# Changes to a minibinder against a Leclercia VOC family protein

The target is a VOC (vicinal oxygen chelate) family protein from Leclercia, and the sequence used here may be a single domain of it.

Target sequence: MSLTTGVHHIGLAVSKLEESAGFFTKLLGWEEVKQREDYPAIFVRDGAIMITLWKTQTEEPVNFDRKKNVGLHHLALRVKTKAALFEILEVLKANNIEIEFEPALIREGPSMHMMCYDPSGIRIEFHYSE

The site lies mainly on the target's helical stretch from Lys82 to Asn95. Around it are helical Lys26 and Leu27, loop residues Thr81, Glu102, Pro103 and Leu105, and Met112 on a strand.

The binder is a 68-residue minibinder with three helices.

Starting sequence: NEELLKEARRVLRRYAKVRGNEFAETMLAGYLMMYRALKGNEEAQDKLTREMIEVLRRLIARYEAQAQ

All structures and outcomes here come from computation, and none has been measured by experiment. Each round alters the baseline, the best design so far, and every changed residue belongs to the binder. The first baseline is the starting design, which the model cannot place reliably on the target.

## Round 1: glutamate in place of Met27

Met27 sits in the binder's second helix, with no contacts that can be assigned yet. In the prediction, glutamate here seems to hurt binding. The variant also lacks a reliable placement, so contacts cannot explain the decline. The change is dropped.

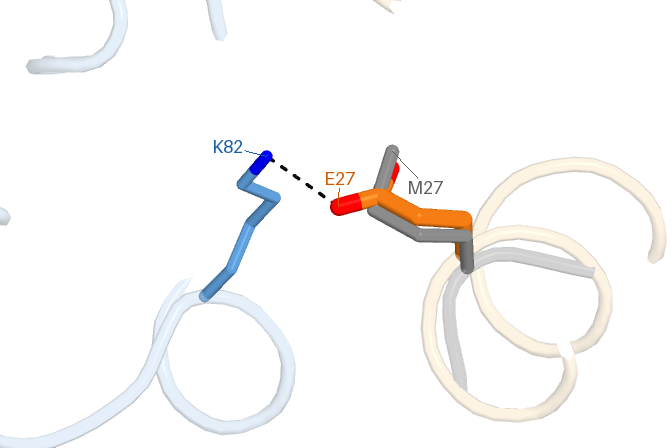
Glutamate in place of Met27 near the target's Lys82, with the old binder overlaid on the new pose; in close-ups the old side chain is gray, the new one orange and target residues blue. These views use one predicted model apiece and draw its polar contacts as dashes; a bond that most other predictions lack is treated as absent in the text.

## Round 2: glycine in place of Leu59, leucine in place of Arg62

Both positions are in the third helix, and neither has known partners yet. For this variant, the modelled interface binds worse. Its placement stays uncertain. Glycine may loosen the helix, but the two effects cannot be separated, and neither change is kept.

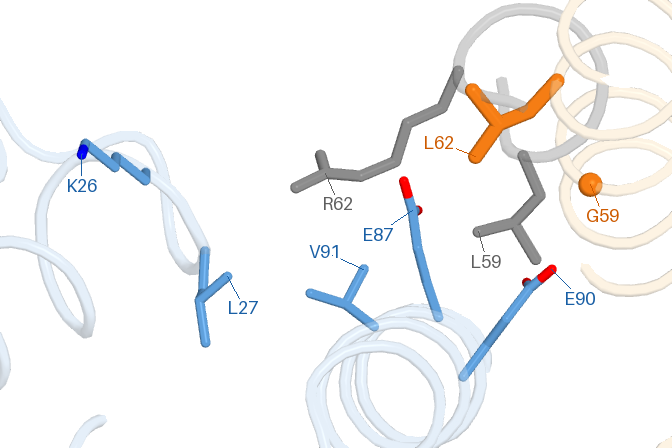
Glycine in place of Leu59 and leucine in place of Arg62, with the target's Lys26, Leu27, Glu87, Glu90 and Val91.

## Round 3: phenylalanine in place of Leu48

Leu48 lies early in the third helix, likewise without assignable contacts. Phenylalanine raises predicted affinity for the target. The binder now takes a definite position, with the ring against the target's Lys82, Ala83 and Phe86. A broad aromatic face probably covers this largely nonpolar patch better than leucine can. This variant becomes the baseline.

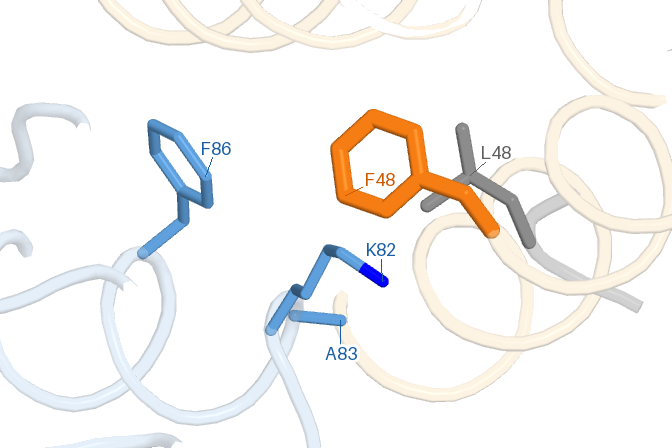
Phenylalanine in place of Leu48, with the target's Lys82, Ala83 and Phe86.

## Round 4: aspartate in place of both Tyr15 and Arg62

Tyr15, in the first helix, hydrogen-bonds to the target's Glu90, while Arg62 grazes the target's Lys26 and Val91. Swap in both aspartates and the binder is expected to end up much weaker. It no longer docks convincingly. Added negative charge near the target's Glu90 is a plausible cause, though neither change is tested alone. Both are discarded.

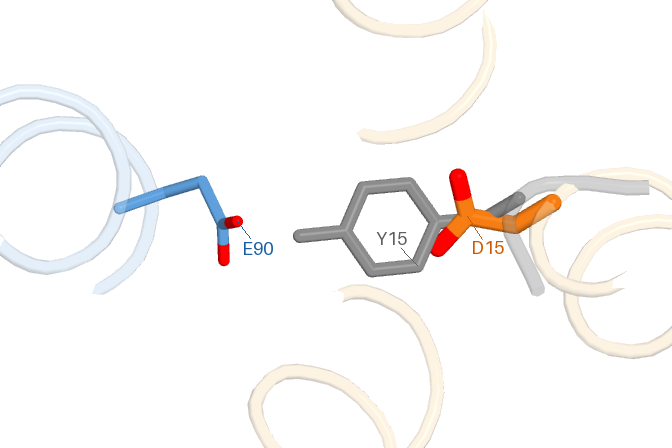
Aspartate in place of Tyr15, with the target's Glu90.

## Round 5: isoleucine in place of Met27, arginine in place of Glu51

Met27 brushes the target's Phe86 and Glu90, and Glu51, in the third helix, rests against the target's Thr81. Judged against the baseline, the pair confers greatly diminished predicted binding. No dependable pose remains. Arginine reverses a charge near the target's Lys82, and isoleucine branches close to the backbone, so either could be responsible. The baseline stands.

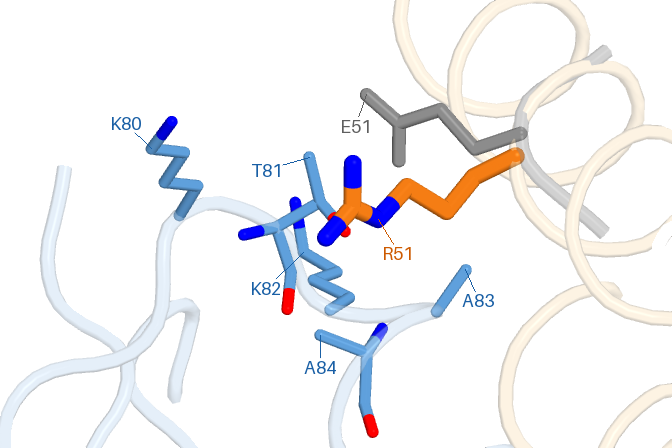
Arginine in place of Glu51, overlaid on the earlier pose beside the target's Lys80 through Ala84.

## Round 6: valine in place of Met52

Met52, in the third helix, lies against the target's Ala83 and Phe86. Valine here seems to hurt computed binding severely. The binder's position becomes uncertain, perhaps because the shorter side chain cannot reach the surface that methionine covers. Met52 stays.

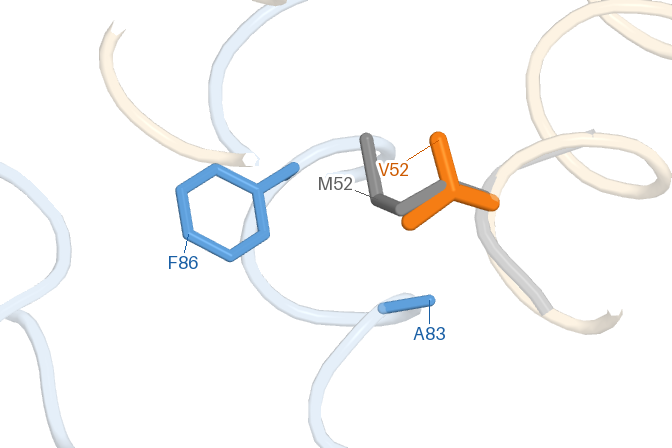
Valine in place of Met52, with the target's Ala83 and Phe86.

## Round 7: valine in place of Met34

Met34, in the second helix, contacts the target's Lys82, Leu105 and Met112. With valine, the modelled interface binds far better. The new side chain keeps Lys82 and Met112 and trades Leu105 for the target's Phe86. A compact hydrophobic group may let the helix settle more snugly here, so the swap that is costly at position 52 pays off at 34. Val34 joins the baseline.

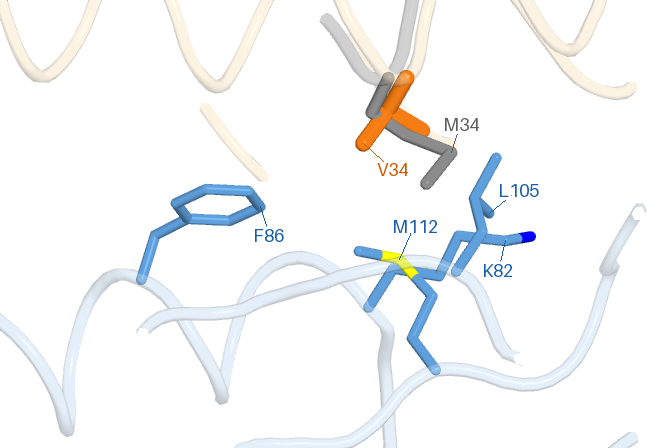
Valine in place of Met34, with the target's Lys82, Phe86, Leu105 and Met112.

## Round 8: alanine in place of Met27, glycine in place of Phe48

Met27 lightly touches the target's Phe86, and Phe48 covers the target's Lys82, Ala83 and Phe86. Together the changes sharply lower predicted affinity. The model can no longer place the binder with confidence. Losing the ring is the likelier cause given round 3, but alanine may contribute. Neither is carried forward.

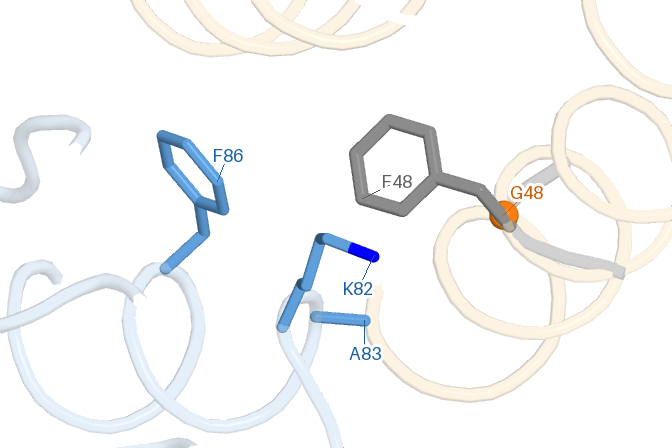
Glycine in place of Phe48, overlaid on the earlier pose beside the target's Lys82, Ala83 and Phe86.

## Round 9: arginine in place of Lys6

Lys6, in the first helix, has no consistent contact with the target. Swap in arginine and the binder is predicted to bind much like the baseline. Arginine finds no partner either, and exchanging positive residues away from the interface presumably alters little. Lys6 is retained.

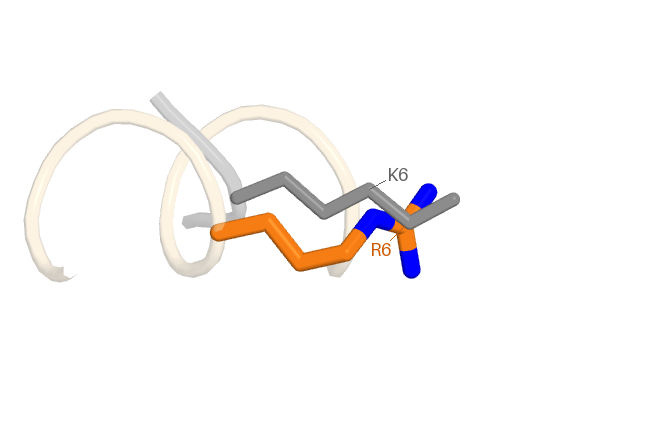
Arginine in place of Lys6, with no target residue close enough to draw.

## Round 10: glutamine in place of Tyr63

Tyr63, late in the third helix, leans on the target's Glu90 and hydrogen-bonds to it. Glutamine confers essentially no change in computed binding. It makes no lasting target contact, and the binder's Arg19 also stops packing against Glu90. These interactions appear dispensable, although the contacts do not reveal why. The baseline keeps Tyr63.

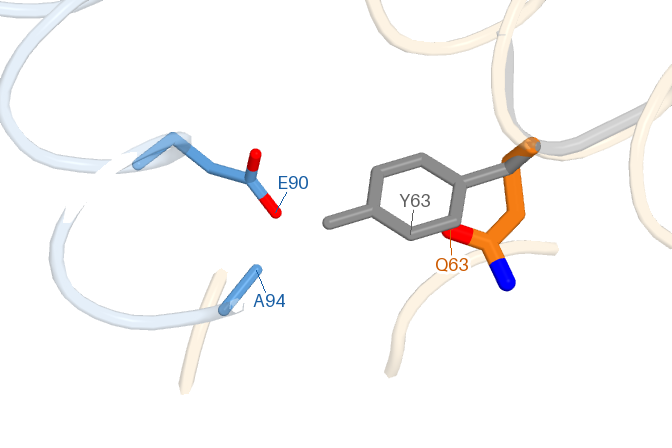
Glutamine in place of Tyr63, with the target's Glu90 and Ala94.

## Round 11: isoleucine in place of Phe48

Phe48 spans the target's Lys82, Ala83 and Phe86. In the model, isoleucine seems to hurt binding badly. It reaches only Ala83, and new packing of the binder's Met27 against the target's Phe86 does not compensate. Since leucine also trails phenylalanine, hydrophobicity alone looks insufficient, and the ring's size and flatness probably matter. Phe48 stays.

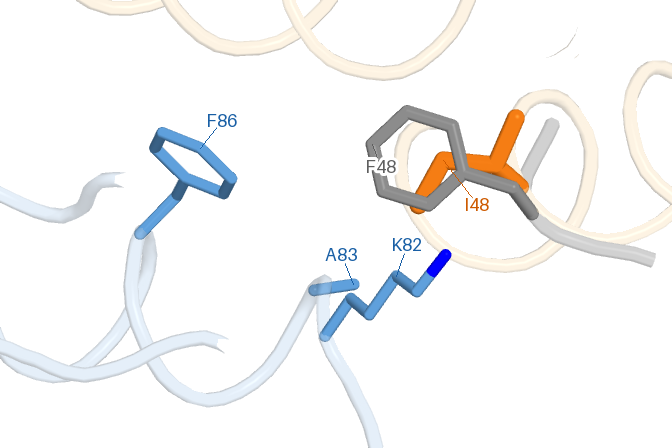
Isoleucine in place of Phe48, with the target's Lys82, Ala83 and Phe86.

## Round 12: methionine in place of Arg19, alanine in place of Gln66

Arg19, in the first helix, packs against the target's Glu90 and forms a salt bridge with it. Gln66, near the end of the third helix, has no regular target partner. For this variant, the interface is predicted to bind better.

Met19 only skims the target's Ala94, and Ala66 stays clear of the target. Elsewhere, the binder's Tyr15 and Phe23 gain packing against the target's Glu90, Phe23 also meets the target's Lys93, and the binder's Tyr63 lets go of Glu90. This repacking may outweigh the lost salt bridge, but neither change can be credited alone. Both enter the baseline.

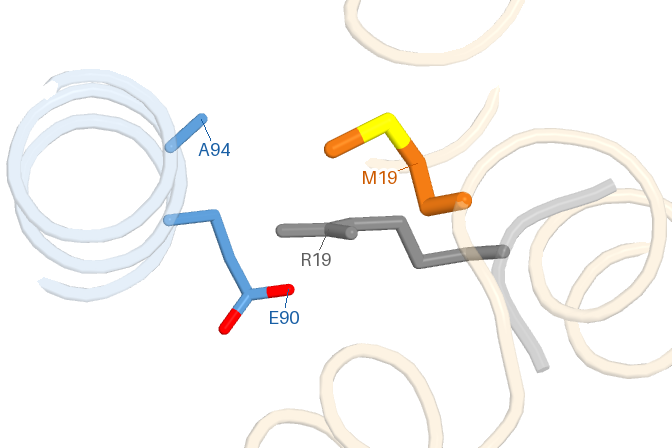
Methionine in place of Arg19, with the target's Glu90 and Ala94.

## Round 13: valine in place of Glu51

Glu51 sits against the target's Thr81. Valine lowers predicted affinity steeply. The binder loses its defined pose, more than that modest contact would suggest. Valine lacks glutamate's reach and charge and is less suited to a helix, any of which may matter. It is not kept.

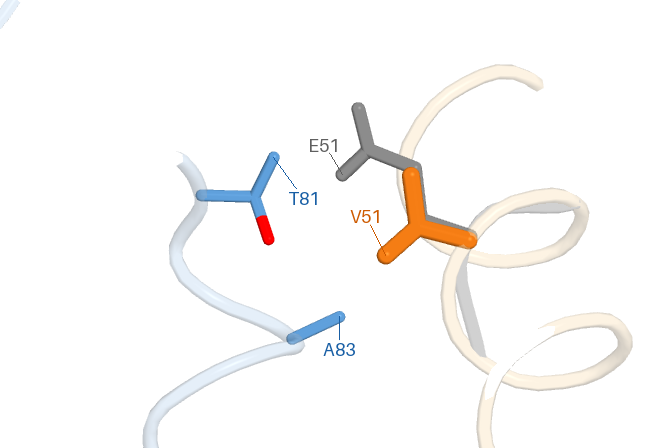
Valine in place of Glu51, overlaid on the earlier pose beside the target's Thr81 and Ala83.

## Round 14: lysine in place of Glu51

The baseline's Glu51 still contacts the target's Thr81. Swap in lysine and the binder is expected to end up far weaker. Again no trustworthy pose emerges. Repulsion from the target's nearby Lys80 and Lys82 cannot be the whole explanation, since neutral valine also fares badly. The acidic group itself may suit this spot, although no salt bridge is seen. Glu51 remains.

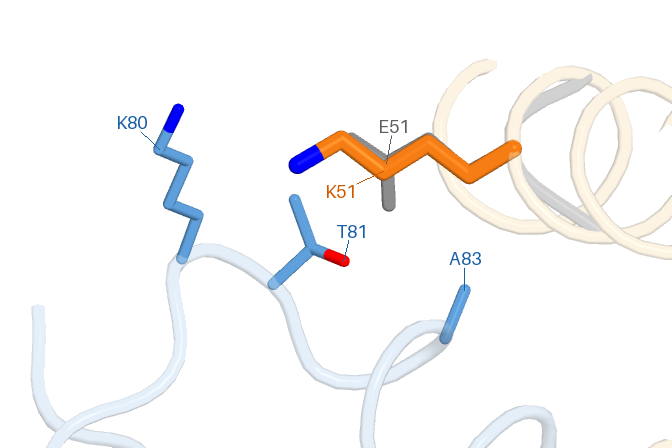
Lysine in place of Glu51, overlaid on the earlier pose beside the target's Lys80, Thr81 and Ala83.

## Round 15: methionine in place of Arg62

Arg62 hydrogen-bonds to the backbone of the target's Lys26 and lies against the target's Val91. Judged against the baseline, methionine confers diminished predicted binding. It makes only glancing contact with Val91 and cannot donate the hydrogen bond. That loss is a likely reason, consistent with the paired leucine and aspartate changes earlier. Arg62 is retained.

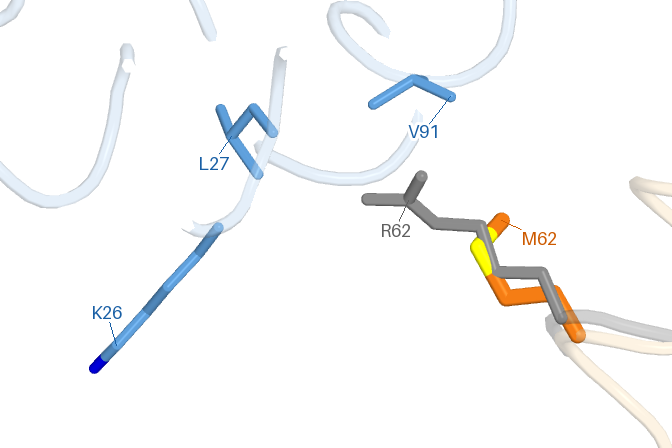
Methionine in place of Arg62, with the target's Lys26, Leu27 and Val91.

## Round 16: leucine in place of Ala37, arginine in place of Glu51

Ala37, in the second helix, just reaches the target's Leu105, while Glu51 meets the target's Thr81. The pair seems to hurt modelled binding greatly. The placement becomes unreliable. Losing Glu51 could account for this, judging by rounds 13 and 14, so leucine's own effect is unknown. Both changes are dropped.

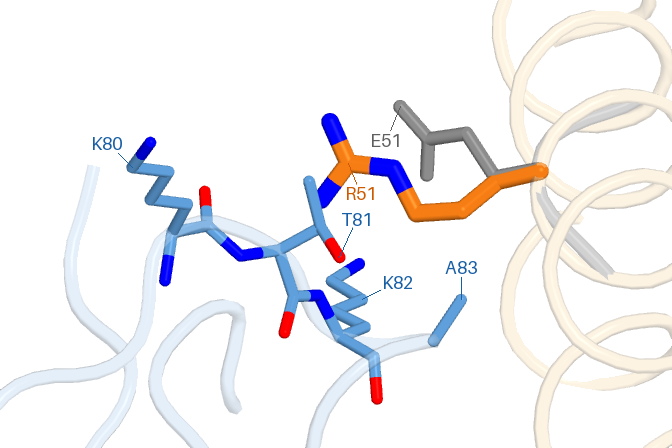
Arginine in place of Glu51, overlaid on the earlier pose beside the target's Lys80 through Ala83.

## Round 17: tyrosine in place of Gly30, lysine in place of Val55

Gly30, in the second helix, is in faint contact with the target's Phe86. Val55, in the third, nestles against the target's Ala83 and Glu87. For this variant, the computed interface binds far worse. No convincing complex forms in the model. Both replacements add bulk where the helices approach the target, so crowding is plausible at either position. Neither is kept.

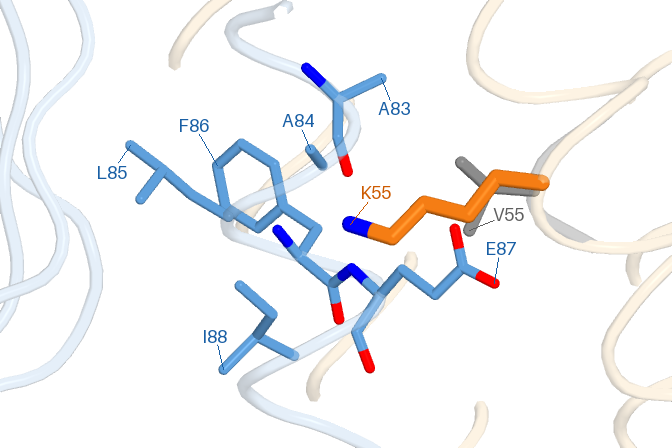
Lysine in place of Val55, overlaid on the earlier pose beside the target's Ala83 through Ile88.

## The resulting design

The best design is the baseline from round 12, carrying Met19, Val34, Phe48 and Ala66. It is predicted to bind far better than the start, with a confidently modelled interface.

Final sequence: NEELLKEARRVLRRYAKVMGNEFAETMLAGYLMVYRALKGNEEAQDKFTREMIEVLRRLIARYEAAAQ

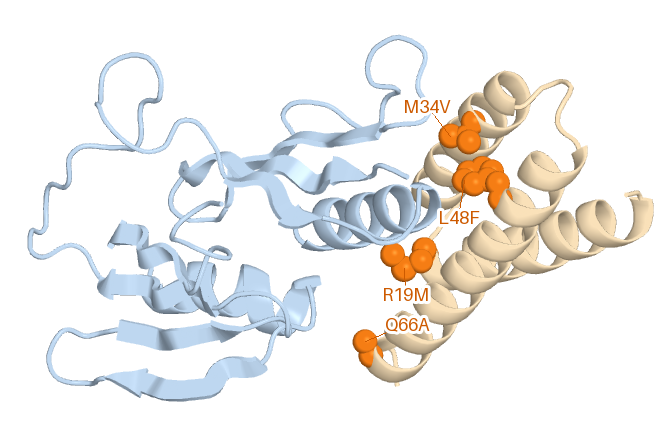
The whole final complex, with the target pale blue, the binder pale orange and side chains that differ from the start as orange spheres.

## What this target wants from a binder

The predictions favor well-fitted hydrophobic cover around the target's Lys82, Ala83 and Phe86. On the binder, that means an aromatic ring at 48, a long, flexible side chain like methionine at 52, and compact valine at 34, which also reaches the target's Met112. The binder's Met27, Val55 and Leu59 extend the packing toward the target's Glu87 and Glu90, though their individual roles are less well tested.

Among polar positions, the predictions favor the binder's Glu51 beside the target's Thr81, and its Arg62 donating a hydrogen bond to the backbone of the target's Lys26. The binder's Tyr15 and Phe23 cover the target's Glu90, with Tyr15 also hydrogen-bonding to it. The binder's Thr26 hydrogen-bonds to the target's Lys93 and its Arg58 forms a salt bridge with the target's Glu87, but neither position has been varied. A salt bridge from binder position 19 appears unnecessary, and positions 6 and 63 tolerate the changes tried.

The predictions argue against aliphatic replacements for Phe48, shortening Met52, replacing Glu51 with valine or a positive residue, giving up Arg62, and placing glutamate at 27. Paired changes also caution, less firmly, against aspartate at 15 and added bulk at 30 or 55.